# Designing an antibody Fv against a bacterial DUF5615 domain-containing protein

Target sequence: MNLRFLIDEDLPRSTAKMLAASGYGALDVRDIGLRGAKDREIFAYACQRNTVIVTADIGFASLGYLSFVSHAGIILLRLPAGISIKETNEILLLALRNLSGKEIANNIIVVDQRKIRIRRRKVR

Starting Fv, numbered sequentially along each chain: VH: EVQLVESGGGLVQPGGSLRLSCAASGYTSSEFDANWVRQAPGKGLEWVGWISNFYDGETYAADFKRRFTFSLDTSKSTAYLQMNSLRAEDTAVYYCAKDLSDGDLDDDGGEVWGQGTLVTVSS VL: DIQMTQSPSSLSASVGDRVTITCSASQDISLFLNWYQQKPGKAPKVLIYFMDSLESGVPSRFSGSGSGTDFTLTISSLQPEDFATYYCQQDWGQVDTFGQGTKVEIK

The two are predicted to dock like this:
């Protein structure tokens, strides 16, 4: 499975470049006309293109319809204030080495400095 | 099946030191983390801190920063808690806990705890 | 540090009763709230993580709700094996903190 990522604007522009250099498909919302878009709009775009959202915005975890809609997955980076761009990108890449597309699809993946947590979608 | 076993507890005088071990069995990843939680007799749970080699981090609750030190030996799947300058209020059962969600992900997420080791600090 | 306040400190209920336990955080912790069960002489066991996600093997009578600062654990139909102490715990901050616990006694 070839994972594709959509990088939210609260993450560094270099994040999409790093993922692309590592062999993933990756787009930054700022480069595709989604700068300043609401979380729902970013989610709709990602669903249509079967791309994994990568974000630091916890608002994505609160979208009430996530349990009803199939999606490629959401990776939420929950990192300390003041963390460097380099450290952010290193943590993301390390997390992806420990995850498969099946683990990511339809789930919210929370990544911090200690661990990777998977909030599994509850099927209704 | 992953299991955690704490050891190294015992009776120690105030001002003394102990080193606790938390050994994981059934765990084969090179990445390892541990939370330390204690519980004084008849009291609630108190988080002591955590250590991880996922990103080489450790954090201590404020009361322990100067007296307790965490370390890992990932080749032995073991975490250590070095306790110094022990006080009577450090008397507790000490648990270690590990989150398994970053290993086998075939719906087998979870958090495993050891059964604890008792530390008694008394004259 | 983020303070976690549980209520009540203890309760007694009959088998089949709906039981609720509340937990309030001293600041917004989003959804980063876990619930633990501890039986006498045993290590704690996680029931719920991320506010409402049931850990594998936890009966569906347990549920979590809330957000921000106010959270609730609900047992929809209390069973004899649910005699235990329950703790909330936040993992939003750098330092994790537990509530003081709620002892549930079965009549």

All structures and outcomes described here are computer predictions, and none has been checked by experiment.

## Aromatic and polar contacts

Q: What happens when VH W50Y, VL F50Y and VL G93T are made together?

A: The candidate ranks far lower than the starting design. Originally, VH Trp50 rests against target Gln113 and Arg114, VL Phe50 meets target Val110 and Arg119, and VL Gly93 grazes target Arg78. The mutant has no reliable binding pose, and no single mutation can be blamed.

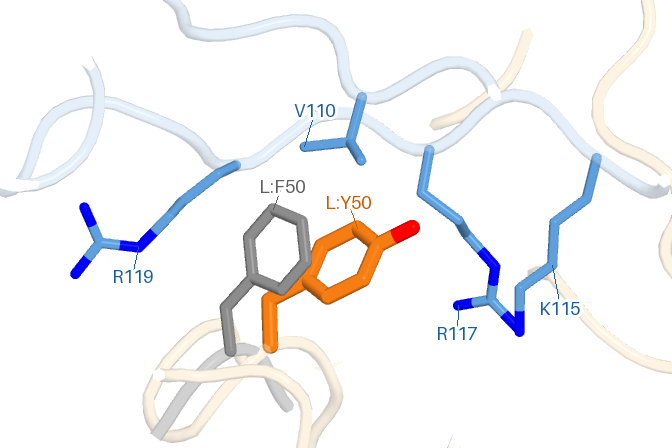
VL F50Y, with the old side chain in gray, the new one in orange, and target Val110, Lys115, Arg117 and Arg119 in blue. Here and below, any dashes link polar atoms that lie close in one sampled model; the text counts only contacts that most of the models share.

Q: How do VH Y55W, VL F32G and VL D96I fare as a set?

A: Predicted binding is much weaker than at the start, and the complex is uncertain. The mutations remove the VH Tyr55 hydroxyl near target Glu87, the VL Phe32 ring against target Arg78 and Val110, and the VL Asp96 charge paired with target Arg114. Any of these losses could matter.

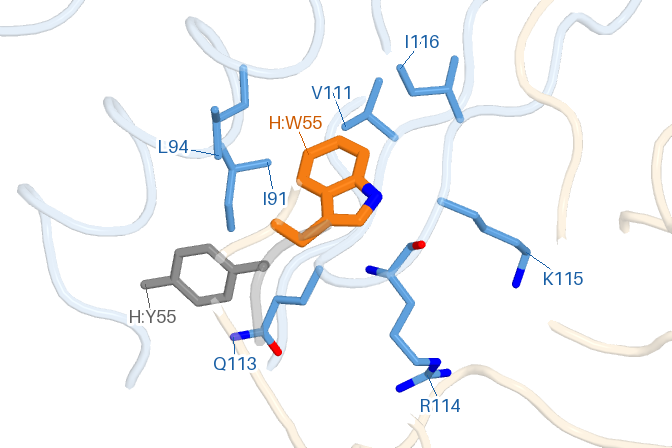
VH Y55W near target Ile91, Leu94, Gln113 and Arg114.

Q: What about VL D91T alone?

A: It ranks far below the start, with no trustworthy pose. VL Asp91 hydrogen-bonds to target Arg78 through its backbone, which threonine could also do, so that contact does not explain the drop. Perhaps the negative charge suits this basic region.

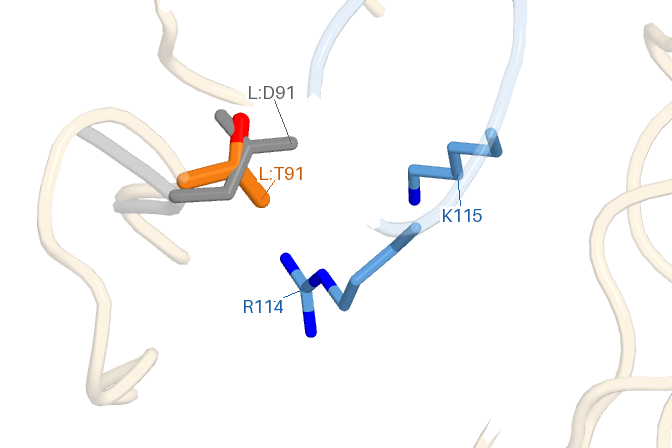
VL D91T, overlaid on the earlier design's pose, with target Arg114 and Lys115.

Q: What does VH S52N do?

A: Predicted binding is weaker than for the starting design. VH Ser52 hydrogen-bonds to the backbone of target Arg114, whereas the mutant cannot be placed reliably. Asparagine is also polar, but may be too large here.

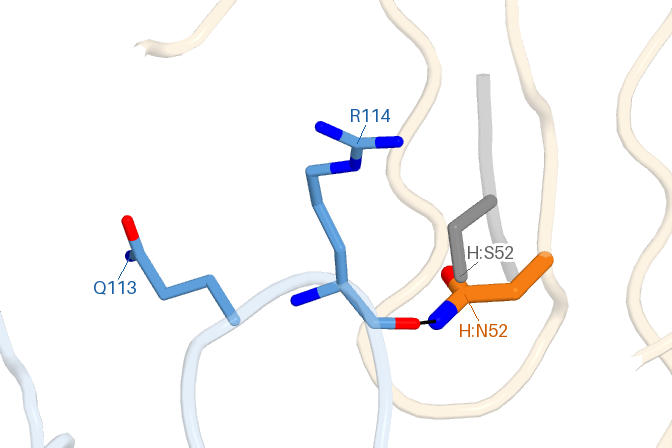
VH S52N beside target Gln113 and Arg114.

Q: And the same exchange in CDR-H3, VH S101N?

A: The ranking is about level, so the starting design stays. VH Ser101 hydrogen-bonds to the backbone of target Ile116, while asparagine packs against that residue. One contact may compensate for the other.

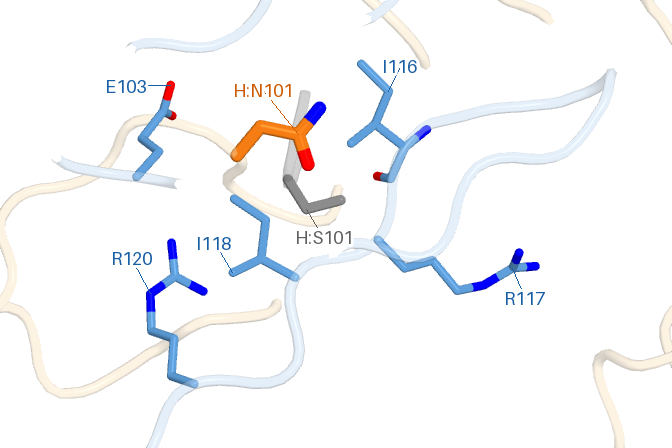
VH S101N with target Ile116, Arg117 and Ile118.

## The target's helices and neighboring strands

Q: How does VL L31I compare with the start?

A: It ranks higher and becomes the best design so far. Leucine contacts target Ala61, in a helix, and isoleucine keeps that contact while also reaching target Tyr65 and Arg119. Its differently branched shape may fit this surface better.

Elsewhere, VH Tyr55 gains packing with target Glu90 and a backbone hydrogen bond with target Gln113, and VL Ser30 meets target Ile58. VH Phe54 loses its packing with target Val111, as does VL Phe32 with target Arg78.

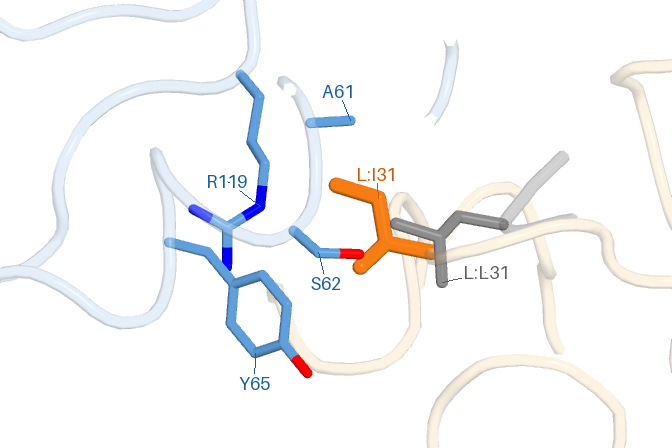
VL L31I among target Ala61, Ser62, Tyr65 and Arg119.

Q: With VL Ile31 in place, what is the effect of VH Y55R?

A: Predicted binding becomes much weaker. VH Tyr55 lies against target Glu90, Ile91, Leu94 and Gln113, hydrogen-bonding to the first and last, while arginine yields no dependable pose. Despite the nearby acid, this partly hydrophobic patch probably prefers a ring to a flexible, charged chain.

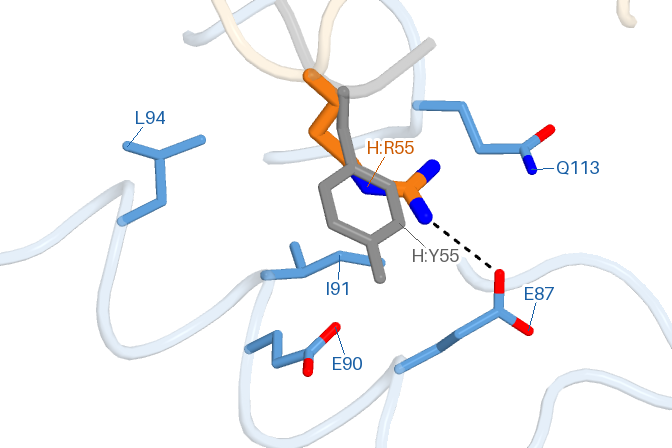
VH Y55R with target Glu87, Glu90, Ile91 and Leu94.

Q: Where does the combination of VH N35L, S52R and L105M rank?

A: Far lower than the best design so far, and its placement is unresolved. Beforehand, VH Asn35 and Ser52 both hydrogen-bond to target Arg114, and VH Leu105 only brushes target Glu103. Leucine's side chain cannot hydrogen-bond, and the new arginine could repel the target's, but these effects are not separated.

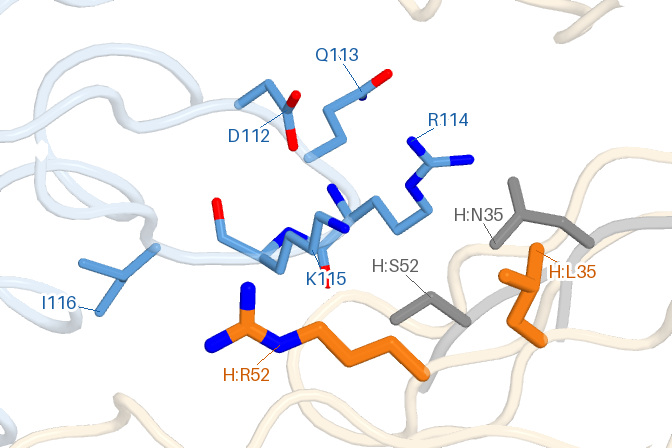
VH S52R and N35L near target Gln113, Arg114 and Lys115.

Q: What follows from VL W92L?

A: Predicted binding is stronger, and the mutation is carried forward with VL L31I. The CDR-L3 tryptophan contacts target Ile58, Leu76 and Arg78, with a backbone hydrogen bond to the last, while leucine keeps only Ile58. VL Phe50 gains packing with target Arg117, but VL Phe32 leaves target Ile58 and Ala61, and VL Gly93 loses a backbone hydrogen bond to target Arg78. These changes, mostly losses, do not readily explain the improvement.

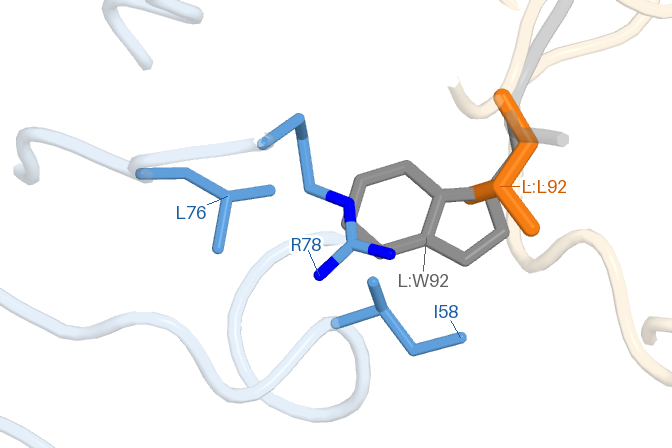
VL W92L facing target Ile58, Leu76 and Arg78.

## The interface rim and the Gln113–Arg114 loop

Q: How does VH G57S affect the design?

A: Predicted binding is essentially unchanged, and glycine stays. VH Gly57 has no lasting target contact. Serine hydrogen-bonds to the backbone of target Gln113, but VH Tyr55 loses its backbone bond to the same residue, which suggests an even trade.

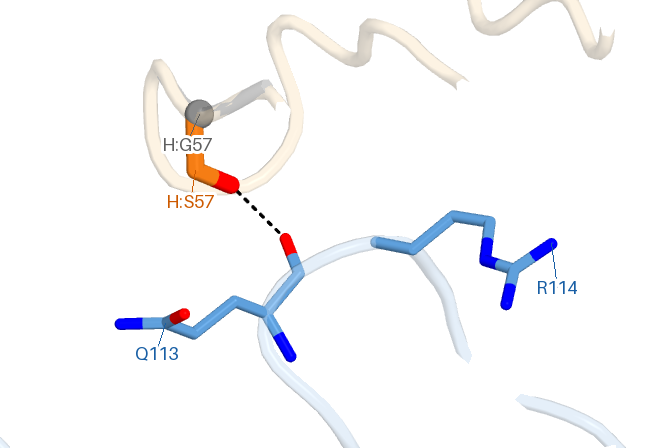
VH G57S next to target Gln113 and Arg114.

Q: What is the outcome of VL S30R?

A: This candidate ranks lower than the best design so far. VL Ser30 sits against target Ile58 and hydrogen-bonds to its backbone. With arginine the Fv binds in a different pose, where the new residue hydrogen-bonds to the backbone of target Asn98 and forms a salt bridge with target Glu103. These contacts apparently do not make up for leaving the earlier arrangement.

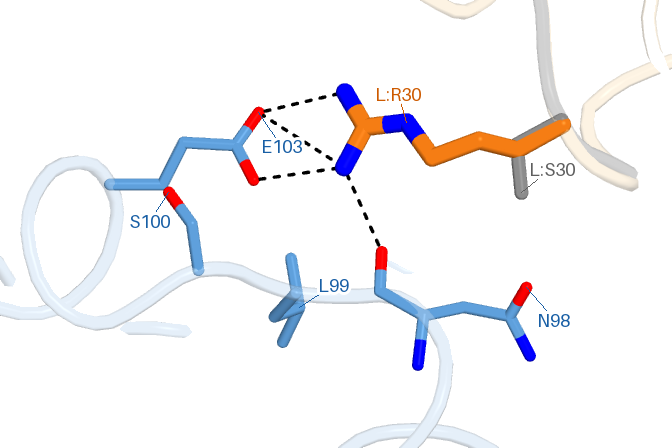
VL S30R, with the old binder overlaid on the new pose, near target Asn98 and Glu103.

Q: What if VH W50E, VL D28W and VL G93H are combined?

A: Much weaker binding is predicted, and no convincing pose emerges. VH Trp50 covers target Gln113 and Arg114, whereas VL Asp28 only skims target Ile58, and VL Gly93 target Asp112 and Arg114. Losing the large ring is a plausible cause, but so is the added bulk in VL.

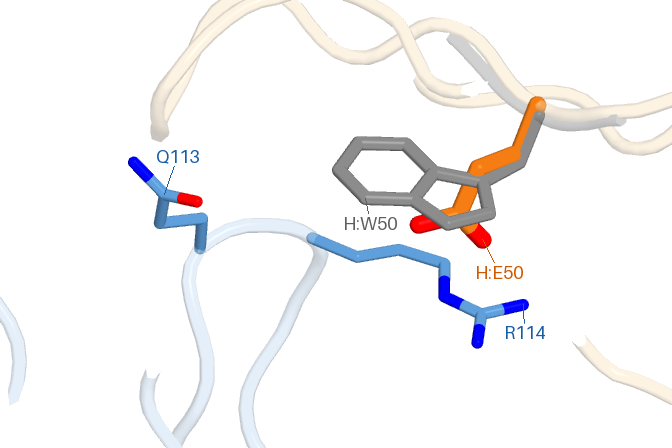
VH W50E, overlaid on the earlier design's pose, with target Gln113 and Arg114.

Q: Where does VH G103S rank?

A: About level with the best design so far, and it is not kept. VH Gly103 makes glancing contact with target Asn98, Glu103 and Ile118, and serine only with Glu103. Neither seems to contribute much.

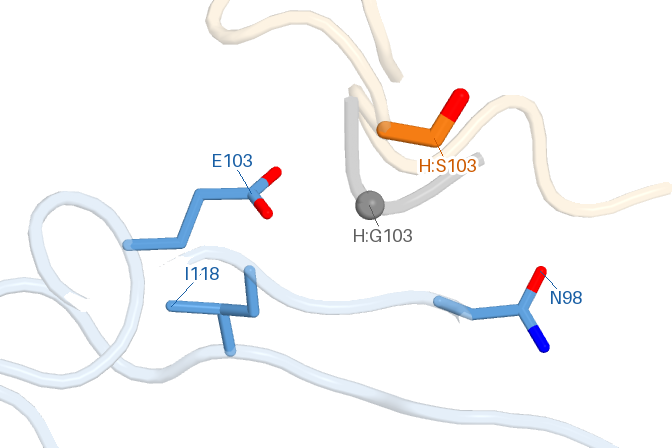
VH G103S near target Asn98, Glu103 and Ile118.

Q: How does VH S52Y fare?

A: It ranks far lower. Serine nestles against target Arg114 and hydrogen-bonds to its backbone, while the tyrosine mutant has no well-defined pose. Together with the asparagine and arginine candidates, this suggests there is little room here.

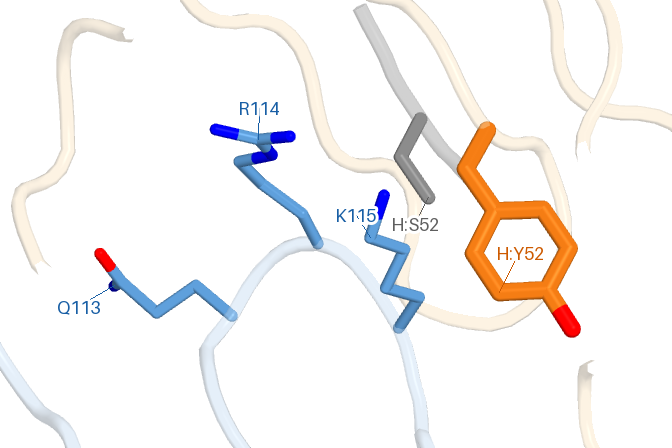
VH S52Y beside target Gln113, Arg114 and Lys115.

Q: What comes of making VH D33T, VH Y55F and VL D96Q at once?

A: The candidate ranks higher, and all three mutations are kept. VH Asp33 hardly reaches target Arg114 and Lys115, but threonine packs against that arginine and hydrogen-bonds to its backbone. VH Phe55, lacking the hydroxyl, gives up target Glu90 and Leu94, gains Ile83, and keeps Glu87, Ile91 and Gln113. VL Gln96 retains only faint contact with target Arg114, where aspartate forms a salt bridge.

The pose also shifts. VH Ser101 gains packing with target Ile116, and VH Asp102 forms a backbone hydrogen bond with it and rests against target Arg117. VH Ser52 releases target Arg114, and VH Phe54 leaves target Ala95. A closer fit along the target's strand may explain the gain, though no single mutation can take the credit.

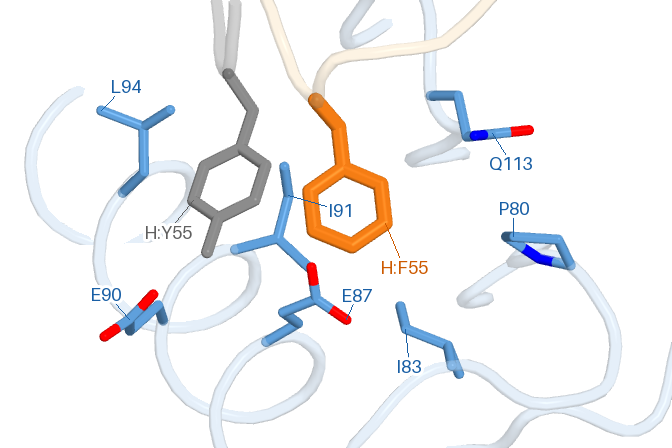
VH Y55F among target Ile83, Glu87, Glu90, Ile91 and Gln113.

## The interface as a whole

The best design overall carries VH D33T and Y55F with VL L31I, W92L and D96Q. It ranks far higher than the start, and its interface is predicted with confidence.

Final sequence: VH: EVQLVESGGGLVQPGGSLRLSCAASGYTSSEFTANWVRQAPGKGLEWVGWISNFFDGETYAADFKRRFTFSLDTSKSTAYLQMNSLRAEDTAVYYCAKDLSDGDLDDDGGEVWGQGTLVTVSS VL: DIQMTQSPSSLSASVGDRVTITCSASQDISIFLNWYQQKPGKAPKVLIYFMDSLESGVPSRFSGSGSGTDFTLTISSLQPEDFATYYCQQDLGQVQTFGQGTKVEIK

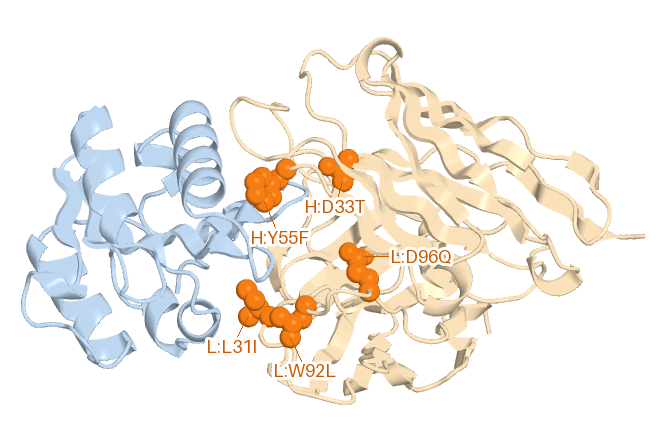
The final complex, with the target in pale blue, the binder in pale orange, and side chains that differ from the start as orange spheres.

The predictions favor a binder that surrounds the target's stretch from Gln113 to Arg119. In the final model, VH Thr33, Asn35, Ser52 and Ser101 supply hydrogen bonds there, while VH Trp50 and VL Phe50 supply aromatic packing. Acidic side chains match the target's positive charges: VH Asp99 and VL Asp91 pair with target Arg114 and Lys115, VH Asp102 and VL Glu55 with target Arg117, and VL Asp52 with target Arg119 and Lys122.

Toward the target's helices, the favored design has phenylalanine at VH 54 and 55, and branched hydrophobic residues, isoleucine and leucine, are preferred at VL 31 and 92 respectively. The predictions argue against enlarging VH Ser52, placing arginine at VH 55 or VL 30, and replacing VL Asp91 with threonine. Keeping VH Trp50 also looks prudent, although it is only ever changed alongside other residues.